Side-chain replacements in a minibinder for a phage protein

The target is a TMhelix containing protein from unclassified Caudoviricetes.

Target sequence: MRTLVFITLLLNLTFQPHVVASTLTEDCKVRAETAKVLKMAYDKGLPKSQFLLVYQGSDEWNRSVRDIIHAIYRGDTDNVTASQLYDAVYSICLN

Starting binder sequence: DFEEKIARFASAFLKALLSSPSEPAEKAAEELREIFEEARDKNYDYDELLDKLSEIAEYFFDNA

All structures and binding changes here come from a model's predictions, not from measurements.

Problem 1. The starting binder is the first parent, the design to beat. What do its replacements E3F (helix 1) and R33I (helix 2) do?

Solution. They are predicted to be harmful, so the parent stays. Position 3 goes from grazing the target's Q16, H18 and V20 to resting against H18, while position 33 trades target F6 for L9. These contacts do not clearly explain the loss.

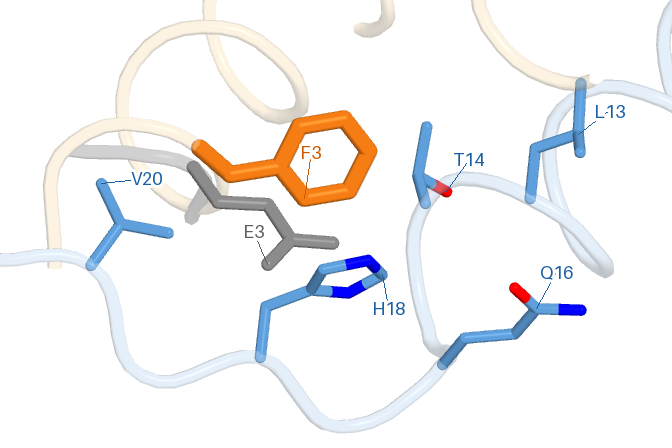
E3F near target Q16, H18 and V20, with the old side chain gray, the new one orange and target residues blue. In every panel, a dashed line is a polar contact in that particular model; only those that persist from model to model count as bonds in the text.

Problem 2. How does the parent fare with A7S, L32Y, F36Y and S54L, spread over all three helices?

Solution. Predicted binding is greatly reduced, and the model cannot place the variant reliably. Of these positions, only S54 steadily touches the target in the parent, through a hydrogen bond to E33. Leucine cannot make that bond, although the other replacements may also disturb the binder's fold.

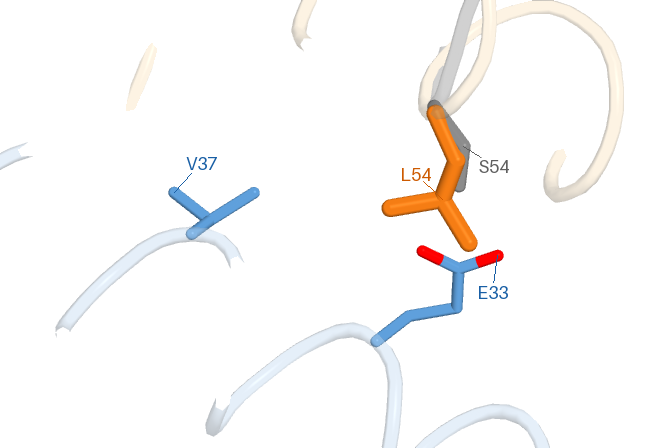
S54L beside target E33 and V37, with the variant laid onto the parent's pose.

Problem 3. What follows from A12L and S19M, both in helix 1?

Solution. Predicted binding is improved, and this becomes the parent. A12 touches only target F51, whereas L12 also reaches V37 and L38. M19 gives up serine's hydrogen bond to target Q50 but lies against P47, Q50 and F51, and binder K15 now bonds to Q50. The longer nonpolar side chains probably cover this hydrophobic patch better, though their contributions cannot be separated.

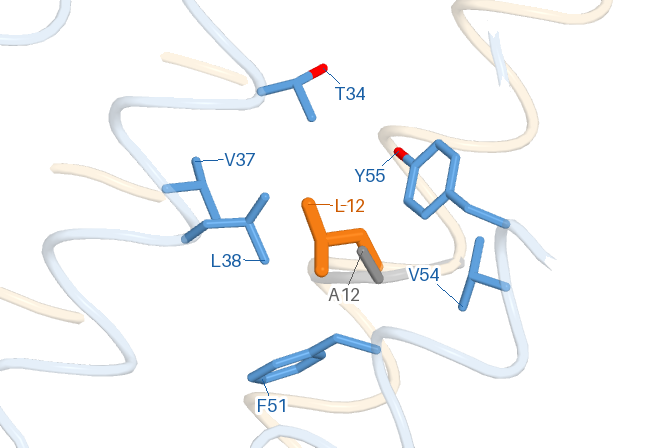
A12L among target V37, L38 and F51.

Problem 4. What is the effect of E30Q in helix 2 with D47Y in helix 3?

Solution. The pair is predicted to be harmless, but is not kept. Binder position 30 hardly meets the target either way. Y47 exchanges aspartate's salt bridge with target K29 for packing against E26 and K29, perhaps an even trade.

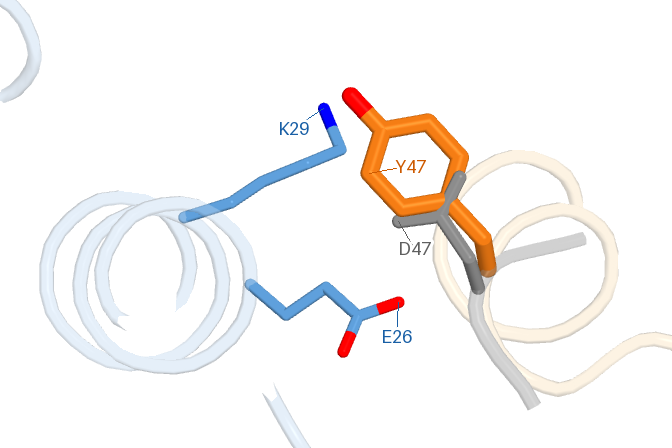
D47Y beside target E26 and K29.

Problem 5. Do F2M and M19L, at opposite ends of helix 1, change anything?

Solution. Predicted binding is essentially unchanged, and the parent stays. M2 keeps phenylalanine's contacts with target S22, E26 and V30 and adds D27. L19 holds target Q50 and F51 but loses P47. A small gain and loss may cancel.

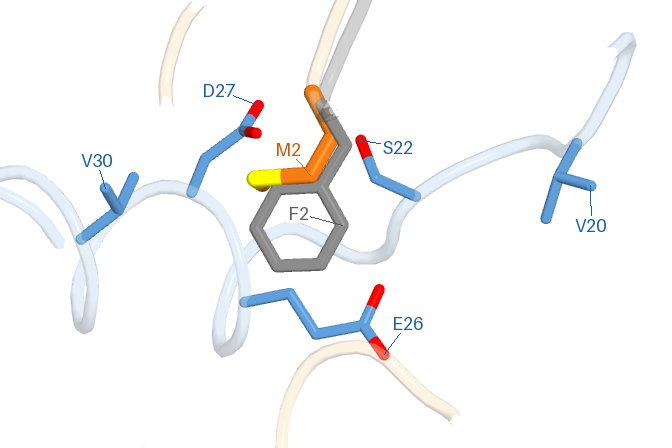
F2M near target S22, E26, D27 and V30.

Problem 6. What happens with A16L in helix 1 and R33M in helix 2?

Solution. They are predicted to be very damaging. L16 touches target F51, just as alanine does, while position 33 leaves target F6 and I7 for L9. Elsewhere, binder S11 loses target V54, and binder A7 and F36 lose target F15. Crowding at position 16 is one possible cause.

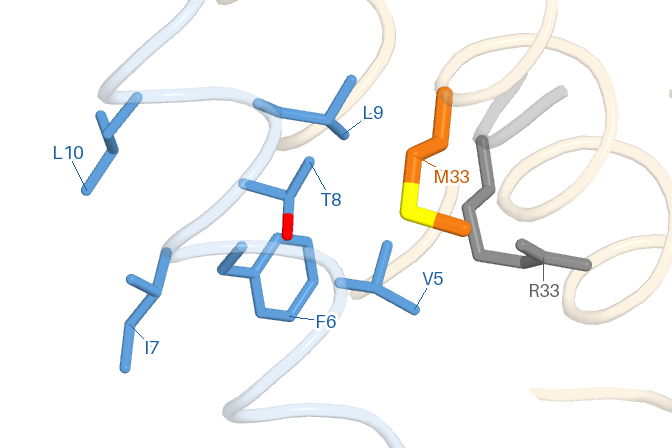
R33M near target F6, I7 and L9.

Problem 7. How do R8K (helix 1), L32Y (helix 2), A57Y and F61A (helix 3) fare together?

Solution. The variant is far less likely to bind, by the model, and has no dependable placement. In the parent, R8 hydrogen-bonds to the backbone of target V54, and F61 covers target V37, M40, A41 and K44. Alanine cannot span that surface and lysine may miss the bond, but either new tyrosine could share the blame.

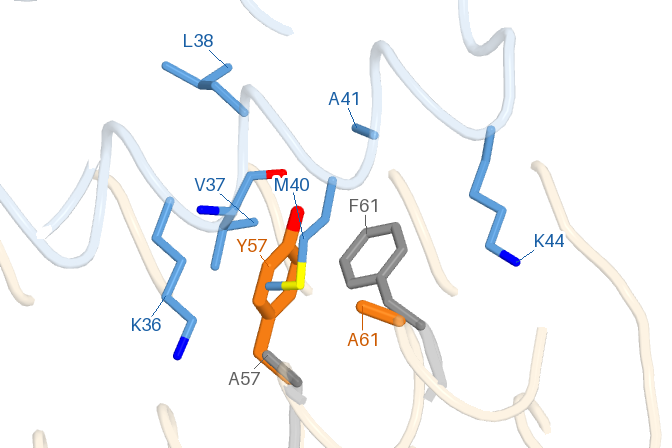
F61A and A57Y near target V37, M40, A41 and K44, with the variant laid onto the parent's pose.

Problem 8. What do F2L and A16Y do in helix 1?

Solution. They are predicted to destabilize the complex severely. L2 loses target V30. Y16 leaves target F51 for V37, M40, A41, K44 and L46, and the binder shifts, bringing its D47 near the like-charged target E26. As in trial 6, bulk at position 16 may push the helix out of place despite any new contacts.

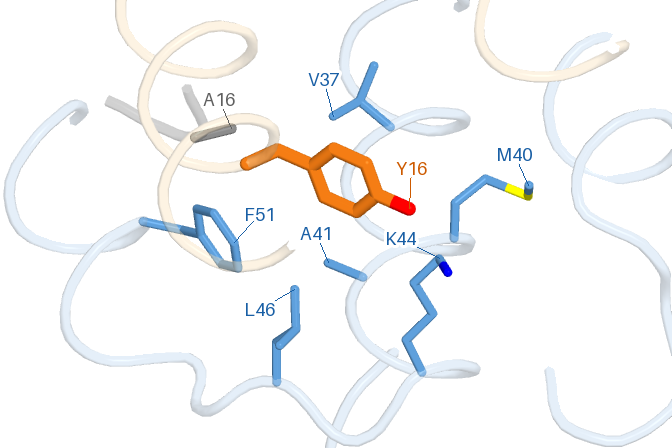
A16Y among target V37, M40, A41, K44, L46 and F51.

Problem 9. What comes of R33I with R40Y, both in helix 2?

Solution. Predicted binding is reduced. I33 keeps arginine's contacts with target F6 and I7, and Y40 loses only a glancing touch on target T14. Binder E3 and L49 part from target F15, but the cause of the decline is unclear.

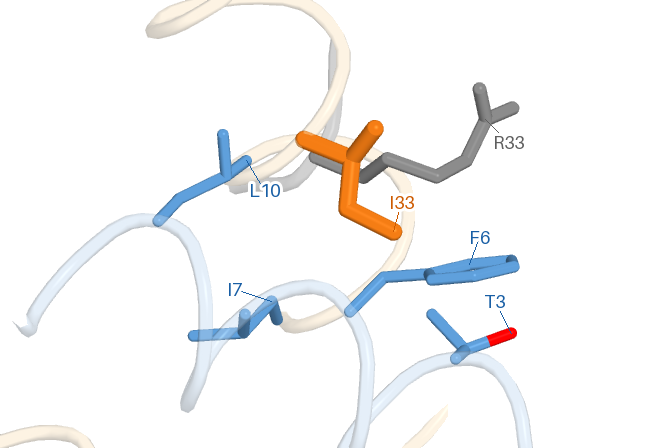
R33I beside target F6 and I7.

Problem 10. How does F2M in helix 1 fare alongside Y46F in helix 3?

Solution. The pair is predicted to be advantageous and is carried forward. M2 again adds target D27. Without its hydroxyl, residue 46 moves from target F15 and H18 to V19, E26, K29 and V30, while binder D51 loses its salt bridge to K29. Trial 5 shows no net gain with F2M, which suggests the repositioned ring matters, although M19L clouds that comparison.

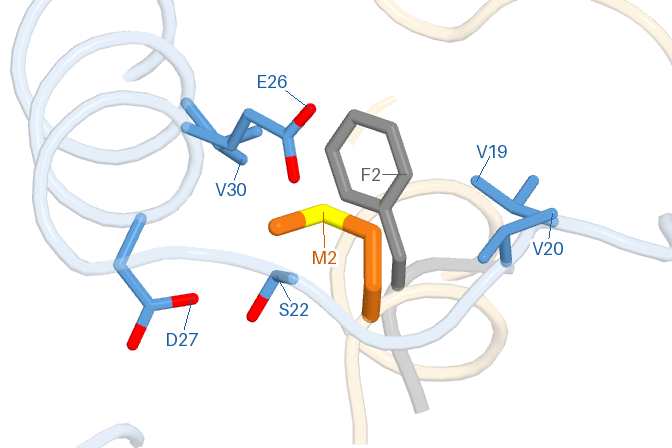
F2M near target V19, S22, E26, D27 and V30.

Problem 11. What about S20W, in the loop after helix 1, with E37L in helix 2?

Solution. These are predicted to be very harmful, leaving no trustworthy arrangement of the complex. In the parent, S20 only brushes target L46, and E37 has no lasting target contact. Tryptophan may be too large for the turn, but the contacts offer little explanation.

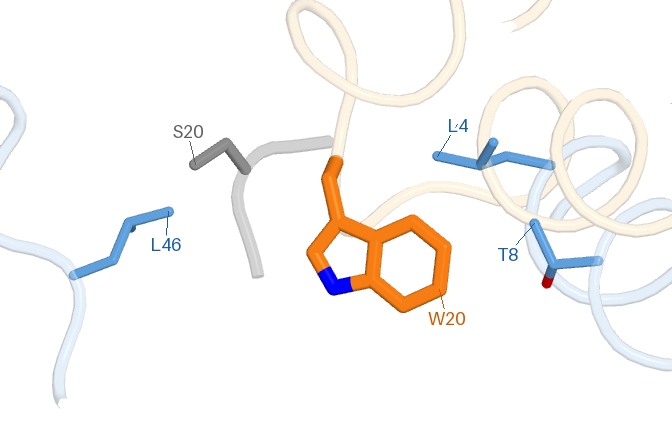
S20W near target L4, T8 and L46, with the variant laid onto the parent's pose.

Problem 12. What results from L32M in helix 2 and S54K in helix 3?

Solution. Predicted binding is sharply reduced, and the binder's placement becomes uncertain. The parent's L32 has no steady target partner, while its S54 hydrogen-bonds to target E33. Lysine might seem to suit a glutamate, yet this and trial 2 hint that the site has room only for something small. Both trials also change L32, however.

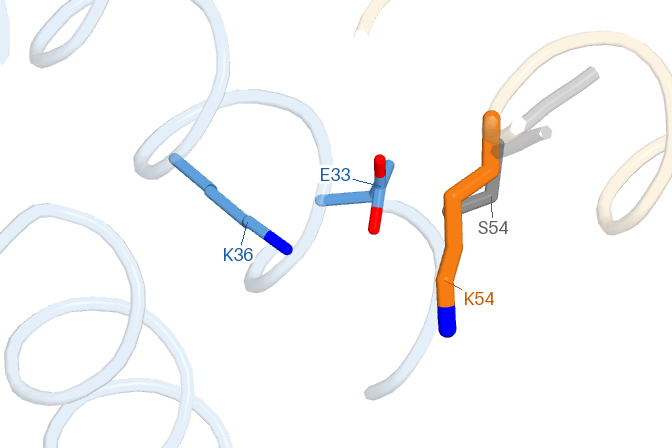
S54K beside target E33 and K36.

Problem 13. How does the parent respond to E3R in helix 1 and F36L in helix 2?

Solution. The variant is less likely to bind, by the model. Position 3 moves its hydrogen bond from the backbone of target V19 to that of T14, and leaves P17 for F15. L36 keeps target F15 and adds L11. Binder F46 loses target V19 and K29, which may outweigh the additions.

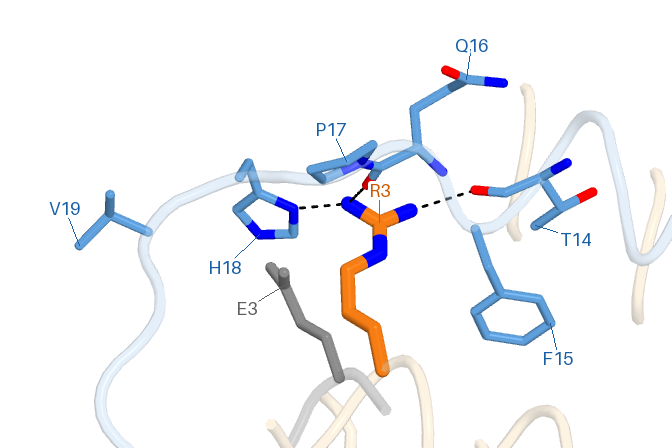
E3R near target T14, F15, P17 and V19.

Problem 14. What is the outcome of K15I and M19R in helix 1?

Solution. They are predicted to be highly damaging, and the model settles on no convincing complex. The parent's K15 and M19 both lie against target Q50 and F51. Isoleucine cannot keep lysine's hydrogen bond to Q50, and arginine brings charge to a largely nonpolar patch, so either could be responsible.

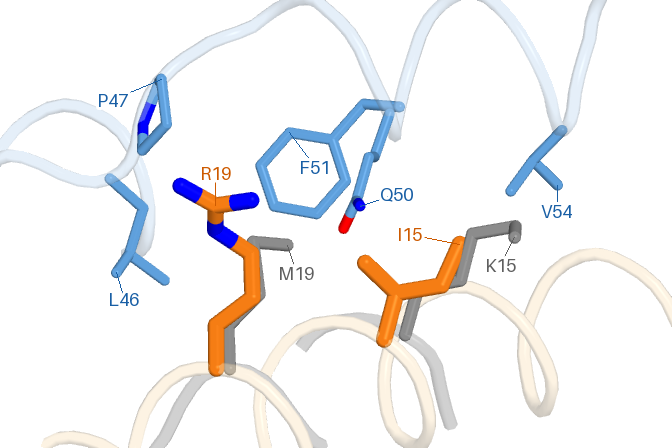
K15I and M19R near target P47, Q50, F51 and V54.

Problem 15. What happens when helix 1 takes F9L and F13L?

Solution. The pair is predicted to stabilize the complex and joins the parent. L9 keeps the ring's contacts with target E33, T34 and V37, while position 13 has none before or after. Binder L49 gains target P17, though binder F61 loses target V37 and A64 its bond to target K44. The smaller side chains may let the helices settle better, but the contacts do not establish why.

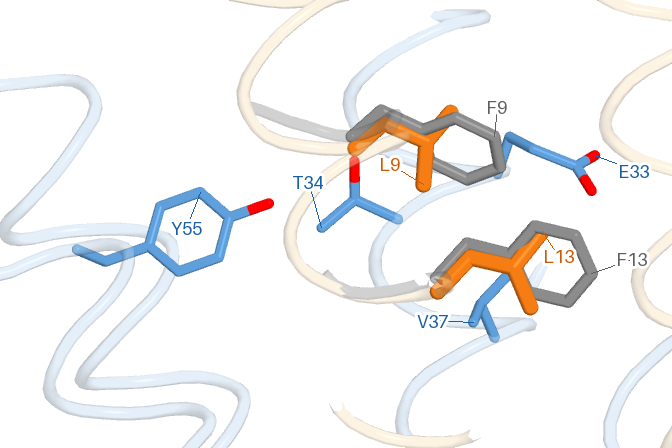
F9L and F13L with target E33, T34, V37 and Y55.

Problem 16. What do L53I and E58D do in helix 3?

Solution. They are predicted to be tolerated, with no gain, so the parent stays. Position 53 makes no steady target contact, and the shorter D58 still forms a salt bridge with target K36. Charge seems to matter more than length here.

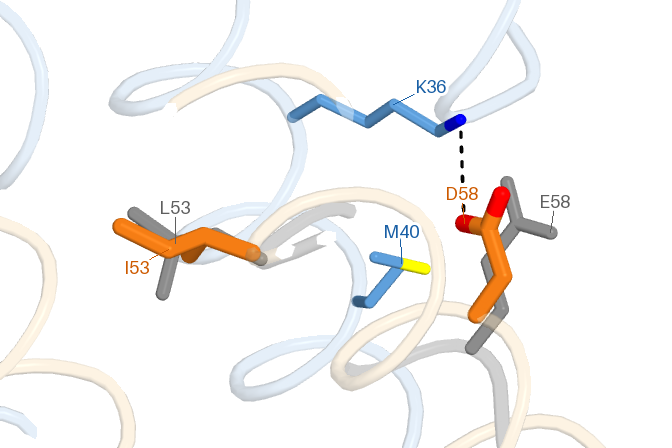
E58D and L53I with target K36 and M40.

Problem 17. What if L53I and E58D come with L17M (helix 1) and L50M (helix 3)?

Solution. The set is predicted to be helpful, and all four are kept. M50 retains target V30 and E33 but releases K29, while M17 stays off the interface. Binder L13 and F61 gain target V37, and the backbone hydrogen bond to target K44 passes from F61 to A64. Given trial 16, the gain probably involves one or both methionines, whose flexibility may ease packing.

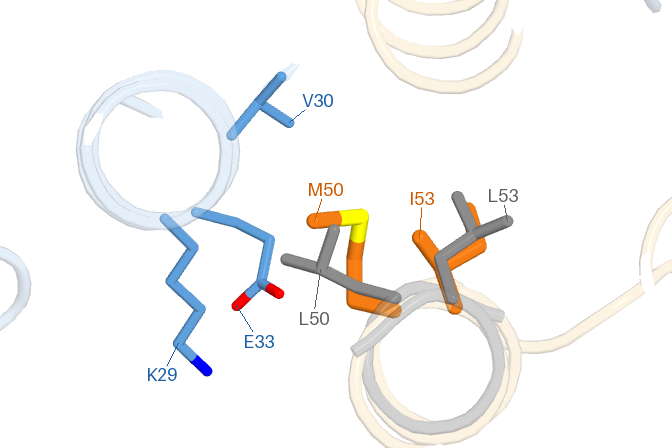
L50M and L53I with target K29, V30 and E33.

Problem 18. How do the loop replacements S20A and A64L fare?

Solution. Predicted binding is about the same, and neither is kept. Position 20 still only skims target L46. At the binder's end, L64 leans against target K44 as the backbone hydrogen bond returns to binder F61, apparently an equivalent arrangement.

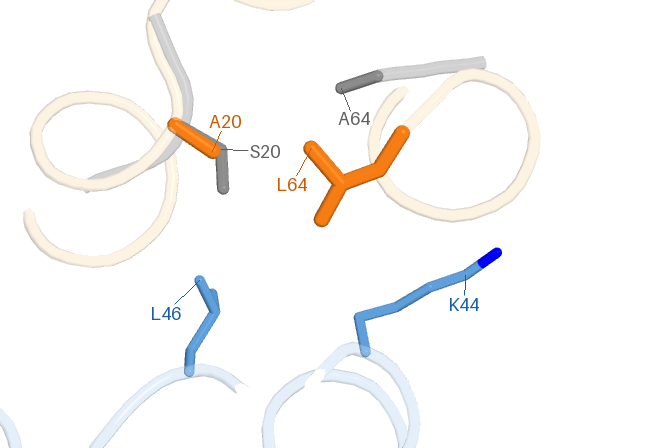
A64L and S20A near target K44 and L46, with the parent laid onto the new pose.

Problem 19. What does S20A do with another loop replacement, Y44W?

Solution. The pair is predicted to be harmless, and the parent stands. Like serine, A20 merely grazes target K44 and L46, and neither aromatic residue at binder position 44 engages the target, which fits the lack of change.

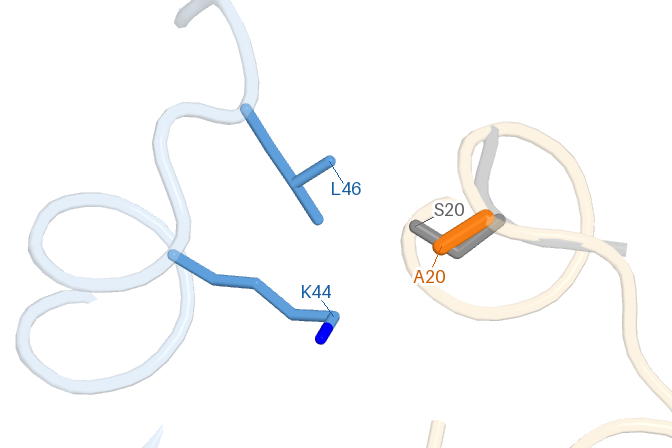
S20A beside target K44 and L46.

The best design comes from trial 17 and is predicted to bind far better than the start, with a confidently modelled interface. It carries F2M, F9L, A12L, F13L, L17M, S19M, Y46F, L50M, L53I and E58D.

Final sequence: DMEEKIARLASLLLKAMLMSPSEPAEKAAEELREIFEEARDKNYDFDELMDKISEIADYFFDNA

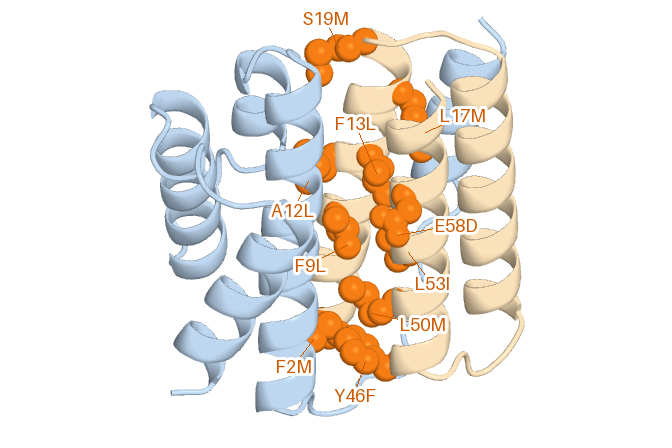
The final complex, with the target pale blue, the binder pale orange and side chains that differ from the start as orange spheres.

The predictions favor a binder that covers the target's helices with nonpolar side chains. Binder L9, L12 and L13 gather around target V37, L12 and M19 meet target F51, and aromatic F61 spans target V37, M40, A41 and K44. Binder M2, F46 and M50 surround target V30.

The favored polar pairings are binder K5 with target D27, D47 with target K29, and either acidic residue at 58 with target K36. Binder R8, K15 and S54 add hydrogen bonds to the target's V54 backbone, Q50 and E33, respectively.

The predictions argue against bulky residues at binder positions 16, 20 and 54, removing the F61 ring, and replacing K15 and M19 with isoleucine and arginine. Since these replacements all come in combinations, each warning is an inference.